# Side-chain swaps in a minibinder against YwlE

The target was the low molecular weight protein-tyrosine-phosphatase YwlE from Bacillota.

Target sequence: MLKKVLFVCTGNTCRSSMAEAIAKKIAEEKNIKDIEFSSAGVSAFTGDKASVQAVEAAALFGADLTKHAARRIDKEMVKEADIIFTMTCSHKAILLSLLPEMEHKIFTLKGYVDGRDSDIDDPFGYPVNVYLDCAESLRKYITKAITKLAK

Starting binder sequence: MTEKEKKEKALREALEEYKKNPGNIELFSRLPPARDPLEFIHALIDMKKVMTKEELKEVGEKLLAELIKEQGLSDEEIKRVRKAADKIIEEQ

Co-folded model of the target and the binder:
Amino acid sequence: MLKKVLFVCTGNTCRSSMAEAIAKKIAEEKNIKDIEFSSAGVSAFTGDKASVQAVEAAALFGADLTKHAARRIDKEMVKEADIIFTMTCSHKAILLSLLPEMEHKIFTLKGYVDGRDSDIDDPFGYPVNVYLDCAESLRKYITKAITKLAK
Amino acid sequence: MTEKEKKEKALREALEEYKKNPGNIELFSRLPPARDPLEFIHALIDMKKVMTKEELKEVGEKLLAELIKEQGLSDEEIKRVRKAADKIIEEQ
Repeated sequence: MLKKVLFVCTGNTCRSSMAEAIAKKIAEEKNIKDIEFSSAGVSAFTGDKASVQAVEAAALFGADLTKHAARRIDKEMVKEADIIFTMTCSHKAILLSLLPEMEHKIFTLKGYVDGRDSDIDDPFGYPVNVYLDCAESLRKYITKAITKLAK
Repeated sequence: MTEKEKKEKALREALEEYKKNPGNIELFSRLPPARDPLEFIHALIDMKKVMTKEELKEVGEKLLAELIKEQGLSDEEIKRVRKAADKIIEEQ
């Protein structure tokens, strides 16, 4: 059965945009066809491009963010998702405070993998090497999360 | 242009003007009321990036009052939205 995964950060131009692109690349490499990926931000401006540093970092991982358009999270996106991975504990807390009935499908990305909530640090405002470190962390955790979702 | 896009544009314009004139929180009193708690929280997070905690609390309370008035939230919804807003305002 097709599973719909939604990655959530603040602006949907750095962490969650990279997470979506990296997840698609990993699923392609592993020939996983029953998981679909998307992303949004709790404070995104619809249509914003991924940051230049995010585009550059994703490209080094073979993922293309040049056509990414930011999305502001809404109730329909939460309803449609089978599982939601937030980049931070704060993102998770915001969603749970407003949509407590959705608790069963909302996790921090790291918490889903490790069993204990923690954050993917925000690379915004730093040079591309910080974005690369973030992307490598995302690749590590998303690989494990996809393996868990696939069985 | 959708209603969602119009509201996002209005918020973006107010934020840009605030950066030119820090302290002018009246810019945000003209925003259209949020349609739901997620739109309100979105605006609050964006304003936090440029405002002091005191300014954010003042503007946030006005915008929340408008949301409650326009959308008829239940007492339980109001409590959840206030809790979320307080967390955003107090977070470093």

All structures and binding effects here were computed, and confirming them would take experiments.

## Binder helices facing target R72 and L98

The first candidate combined E39D in binder helix 3 with A84V in helix 5. The starting design had no reliable docked position, so its contacts were unknown. With these swaps, predicted binding got better. D39 formed a salt bridge with target R72, and V84 grazed target I94, S97 and L98. Either may have helped seat the binder, and both were carried forward in the current lead.

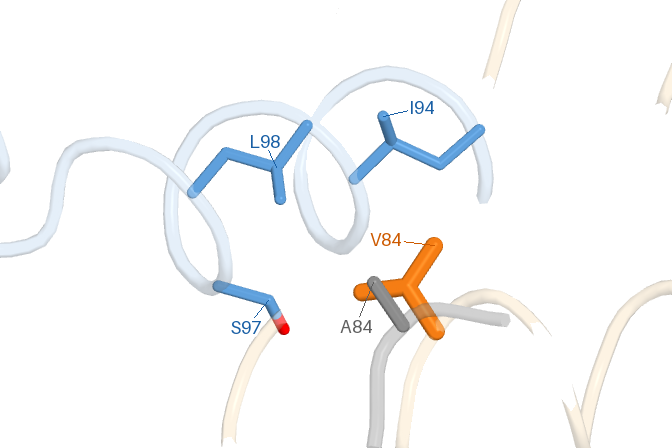
A84V near target I94, S97 and L98, with the old side chain gray, the new one orange and target residues blue. Throughout, dashed lines are the polar contacts of just the one model drawn; the description keeps to bonds found in a majority of the models.

K4R and E8L changed helix 1. K4 had paired with target D74 and hydrogen-bonded to the R72 backbone, while E8 had touched target F45, hydrogen-bonded to T46 and paired with R72. Adding these swaps was expected to make binding much weaker. The binder could no longer be placed reliably. Leucine cannot supply glutamate's polar bonds, a plausible cause, although K4R may have contributed.

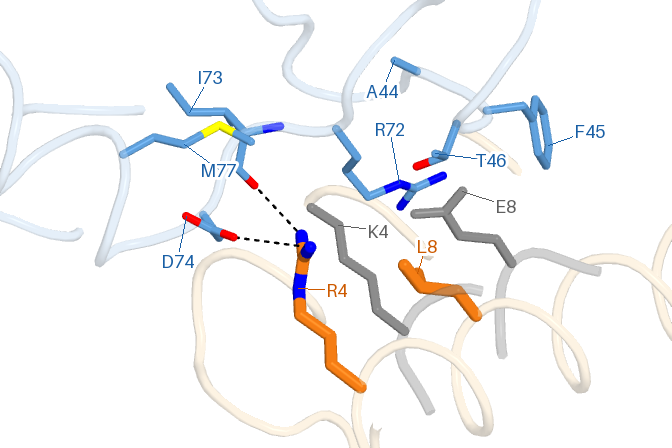
K4R and E8L beside target F45, T46, R72 and D74.

Q71H altered a helix 4 residue with no persistent target contact. Its computed effect on binding, judged against the current lead, was neutral. Histidine found no partner either, probably because the position lay outside the interface, and the swap was not kept.

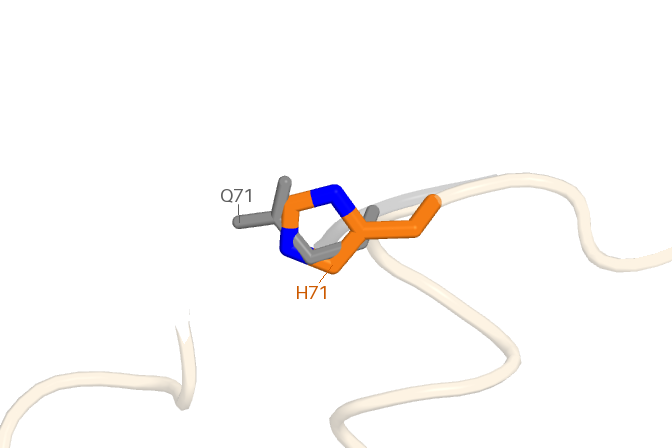
Q71H, with no target residue close enough to draw.

## The target loop from V42 to D48

H42N in helix 3 came with R80I in helix 5. H42 had touched target V42 and R72 and hydrogen-bonded to the backbone of S43 and A44. R80 had bonded to the target S97 backbone and touched P100. The variant was predicted to bind about as well as the current lead and was set aside. N42 touched target V42 and hydrogen-bonded with R72 and I73, I80 rested on target S97, and binder R35 paired with target E76. The new bonds may have offset those lost.

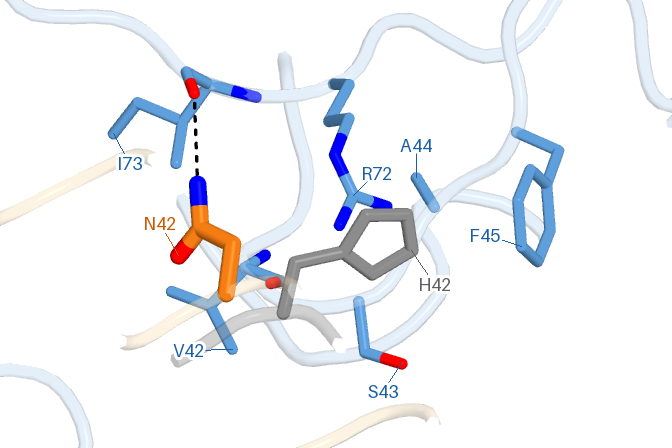
H42N among target V42, S43, A44, R72 and I73.

E8F alone replaced the glutamate that engaged target F45, T46 and R72. Modelling placed its binding far below that of the current lead. No dependable docking emerged, suggesting that an aromatic ring could not stand in for the carboxylate's bonds, even next to target F45.

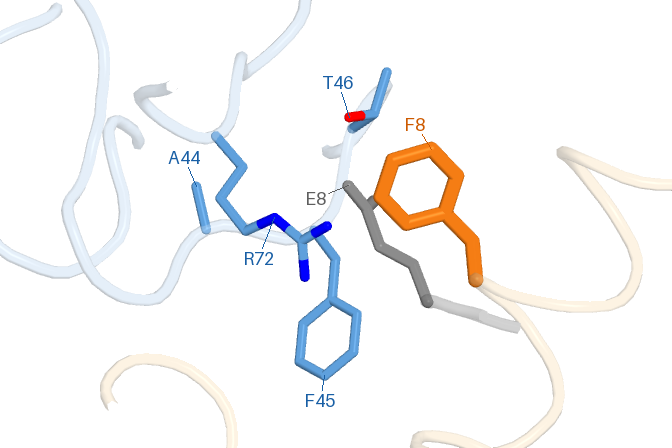
E8F laid onto the earlier design's pose, near target F45, T46 and R72.

The next candidate joined H42M to I78V. H42 had bonded to the target's S43 and A44 backbone, whereas I78 in helix 5 had no lasting contact. For this pair, predicted binding got much better, and it became the current lead. M42 lay against target V42, R72 and I73, while binder V78 stayed unengaged. Binder L15 reached target F45 and binder D36 reached target K75, though binder K4 stopped packing against R72. A flexible nonpolar side chain probably suited the V42 and I73 patch, but the swaps were not tested separately.

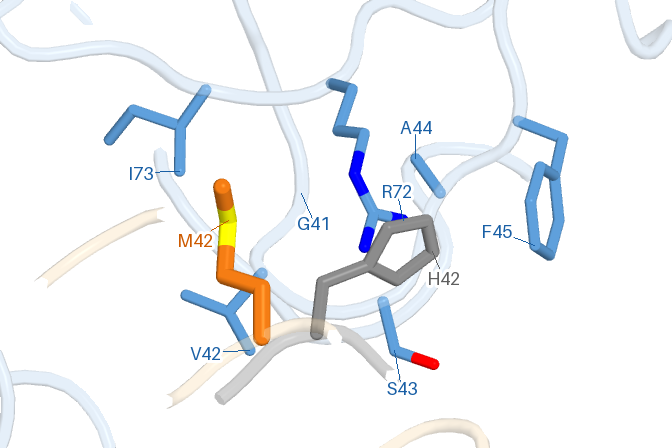
H42M among target V42, S43, R72 and I73.

R12D and D36L were tried together. R12 in helix 1 had leaned on target F45 and formed a salt bridge with D48, and D36, in a binder loop, had touched target K75. Adding them was expected to weaken binding greatly. The model found no convincing arrangement of the complex. Aspartate may have been repelled by target D48, while leucine removed a negative charge near target K75.

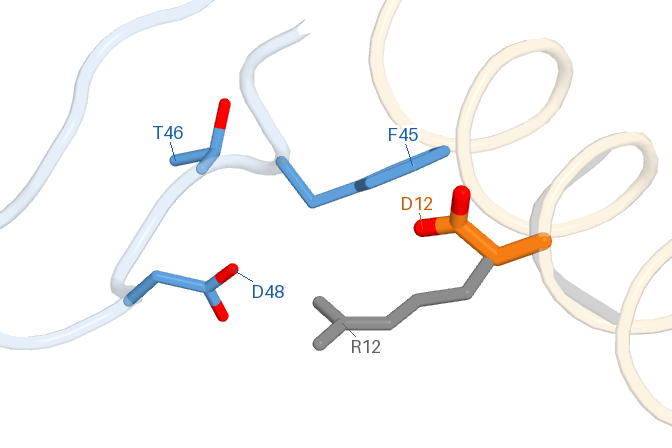
R12D laid onto the earlier design's pose, near target F45, T46 and D48.

## Target S43 and the surface around S97

K49I was paired with R80H. K49 in helix 3 had hydrogen-bonded to target S43, and R80 had contacted the target S97 backbone and P100. The computed effect on binding was a large reduction. I49 only brushed S43, while H80 kept the S97 bond without touching P100. Binder E8 lost target F45, and binder K4 regained packing against target R72. Since a candidate containing R80I had been tolerated, the missing S43 bond seemed the likelier cause.

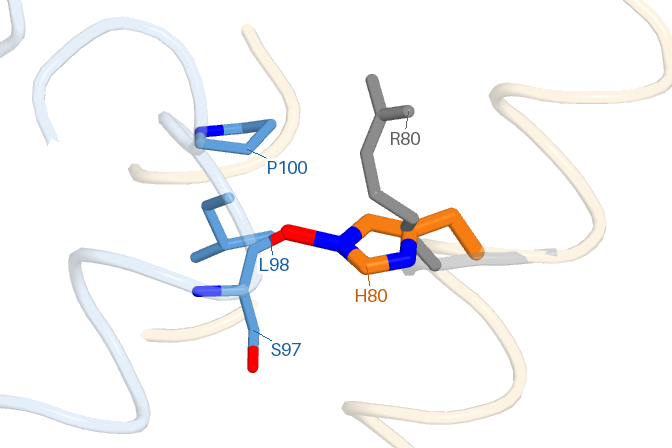
R80H beside target S97, L98 and P100.

L38N and R80Y followed. L38 in helix 3 had nestled against target D74 and L98, and R80 against target S97 and P100. The variant was predicted to be a far weaker binder than the current lead. It had no trustworthy bound structure. A polar amide probably suited target L98 poorly, though the bulky tyrosine could also have interfered.

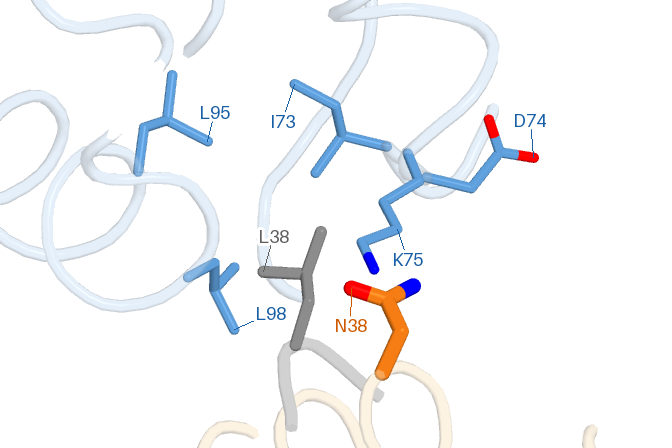
L38N near target I73, D74, K75, L95 and L98.

## Binder side chains around target F45

R12I and L15Y replaced two helix 1 residues lying against target F45, with R12 also pairing with target D48. Modelling put binding far below that of the current lead. The binder's position became uncertain. Loss of the salt bridge, crowding by tyrosine, or both might have been responsible.

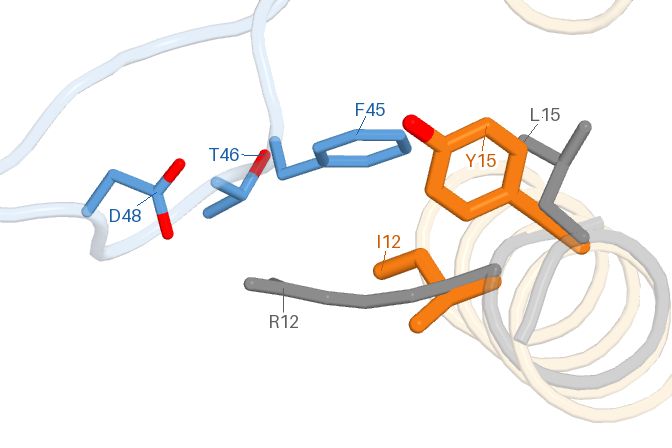
R12I and L15Y beside target F45, T46 and D48.

E8R and L11P changed the same helix. E8 had hydrogen-bonded to target T46 and touched F45 and R72, while L11 had skimmed target R72. Here, predicted binding got much worse. R8 lost the T46 bonds and brought its positive charge close to R72, and P11 made no regular contact. Binder K4, D36 and D46 also lost interactions, although M42 gained a hydrogen bond to target R72. Charge repulsion and proline's tendency to disrupt helices were both plausible causes.

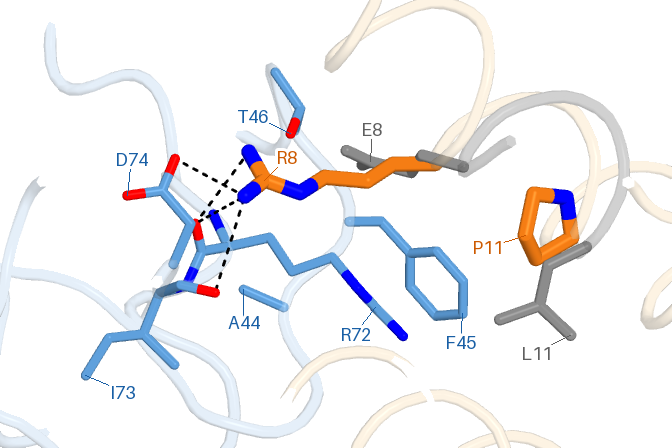
E8R and L11P near target F45, T46 and R72.

R12L came with D46M in helix 3. R12 had contacted target F45 and D48. D46 had hydrogen-bonded to target S43, touched F45 and paired with R72. Adding these swaps was expected to make binding weaker. Both new residues touched F45, and M46 also met S43 and R72, but the salt bridges and the S43 bond disappeared. Binder E8 lost contacts too. Nonpolar packing apparently could not replace the polar pairings.

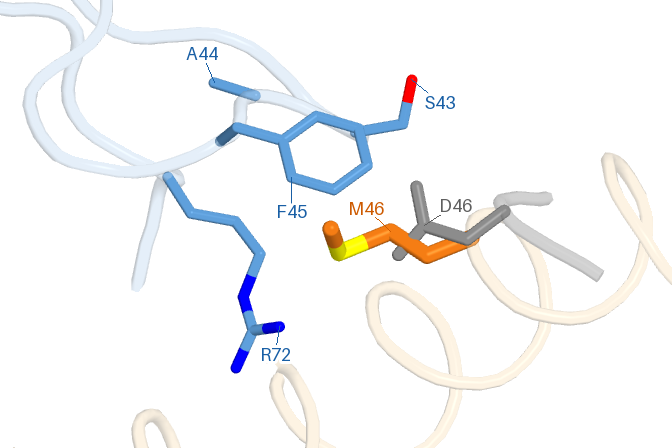
D46M beside target S43, A44, F45 and R72.

## Helix 3 and its flanking loops

R35Y replaced a binder loop arginine that had only grazed target D74 and E76. Its computed effect on binding was an improvement, and the candidate became the current lead. Y35 had no persistent target contact, and binder K4 lost its bond to the target R72 backbone and its packing against D74. The contacts did not explain the gain.

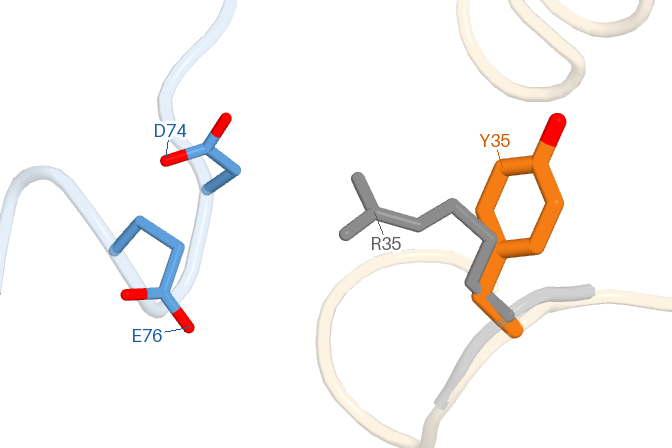
R35Y near target D74 and E76.

K48A shortened a helix 3 residue that had no regular partner on the target. The variant was predicted to be about equivalent to the current lead and was not retained. Alanine was likewise unengaged, suggesting that this position mattered little to the interface.

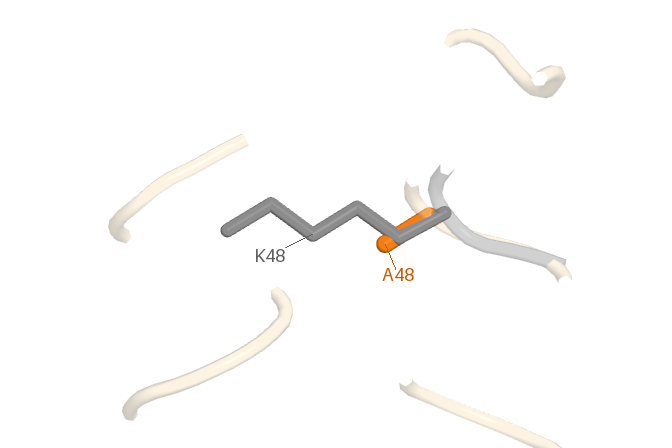
K48A, with no target residue near enough to draw.

L38F enlarged the binder residue lying against target D74 and L98. Modelling placed its binding below that of the current lead. F38 additionally reached target I73, V78, L95 and L99, but binder D36, M42 and I45 lost their contacts with target K75, R72 and S43, respectively. The ring may have shifted the binder at its neighbours' expense, despite added contacts from binder K4 and V84.

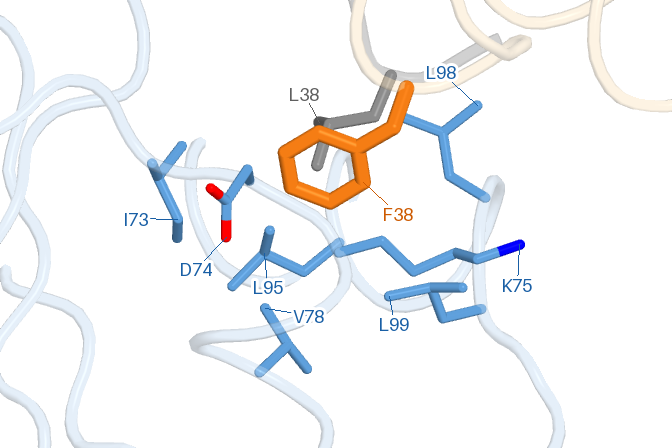
L38F among target I73, D74, V78, L95, L98 and L99.

M42V was combined with M51L. M42 had touched target V42, R72 and I73, while loop residue M51 had no lasting contact. With these swaps, predicted binding stayed about where it was, and neither was kept. The new valine still met target V42 and R72, and L51 remained unengaged. Binder L38 picked up target I73, and binder K49 and V81 gained contacts, though L11 lost target F45. Nearby residues may have compensated for the smaller nonpolar side chain.

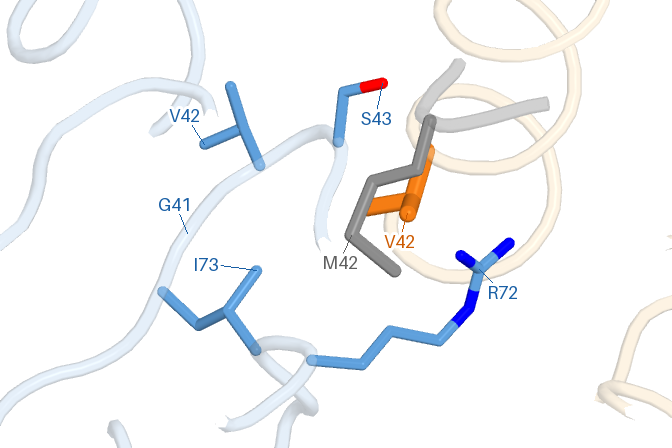
Binder swap M42V near target V42, S43, R72 and I73.

## The whole interface

The best design overall was the R35Y candidate, which also carried E39D, H42M, I78V and A84V. It had a confidently modelled interface and was predicted to bind far better than the start.

Final sequence: MTEKEKKEKALREALEEYKKNPGNIELFSRLPPAYDPLDFIMALIDMKKVMTKEELKEVGEKLLAELIKEQGLSDEEVKRVRKVADKIIEEQ

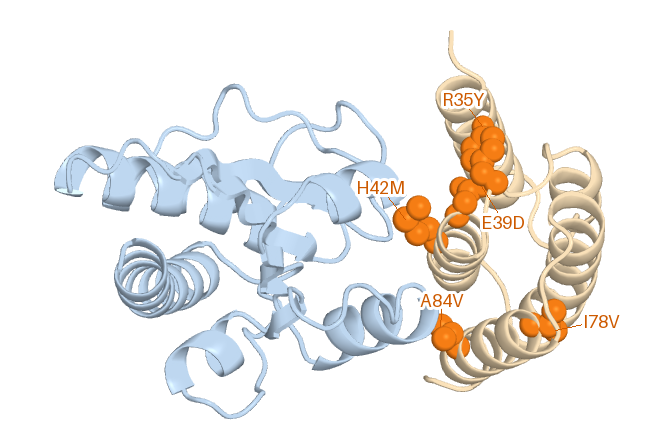
The final complex, with the target pale blue, the binder pale orange and side chains that differ from the start as orange spheres.

The predictions favored nonpolar packing flanked by specific polar bonds. On binder helix 1, this meant leucines at 11 and 15 against target F45, glutamate at 8 bonding to target T46, and positive residues at 4 and 12 paired with target D74 and D48. Of these positions, only 8 was tested alone.

On helix 3, they favored leucine at 38 against target L98 and methionine or valine at 42 against target V42, with binder I41 and I45 completing the packing. Binder D46 and K49 supplied hydrogen bonds to target S43, and D46 also paired with target R72. Binder D36 touched target K75, and binder R80 bonded to target S97 but appeared replaceable in at least one setting. Tyrosine was preferred to arginine at binder position 35 for reasons the contacts left open.

The predictions argued against a larger ring or, less certainly, a polar residue at binder position 38. They also disfavored candidates that traded the polar bonds at binder positions 8, 12, 46 or 49 for nonpolar side chains, put like charges beside target R72 or D48, or introduced proline into helix 1, although most of that evidence came from paired swaps.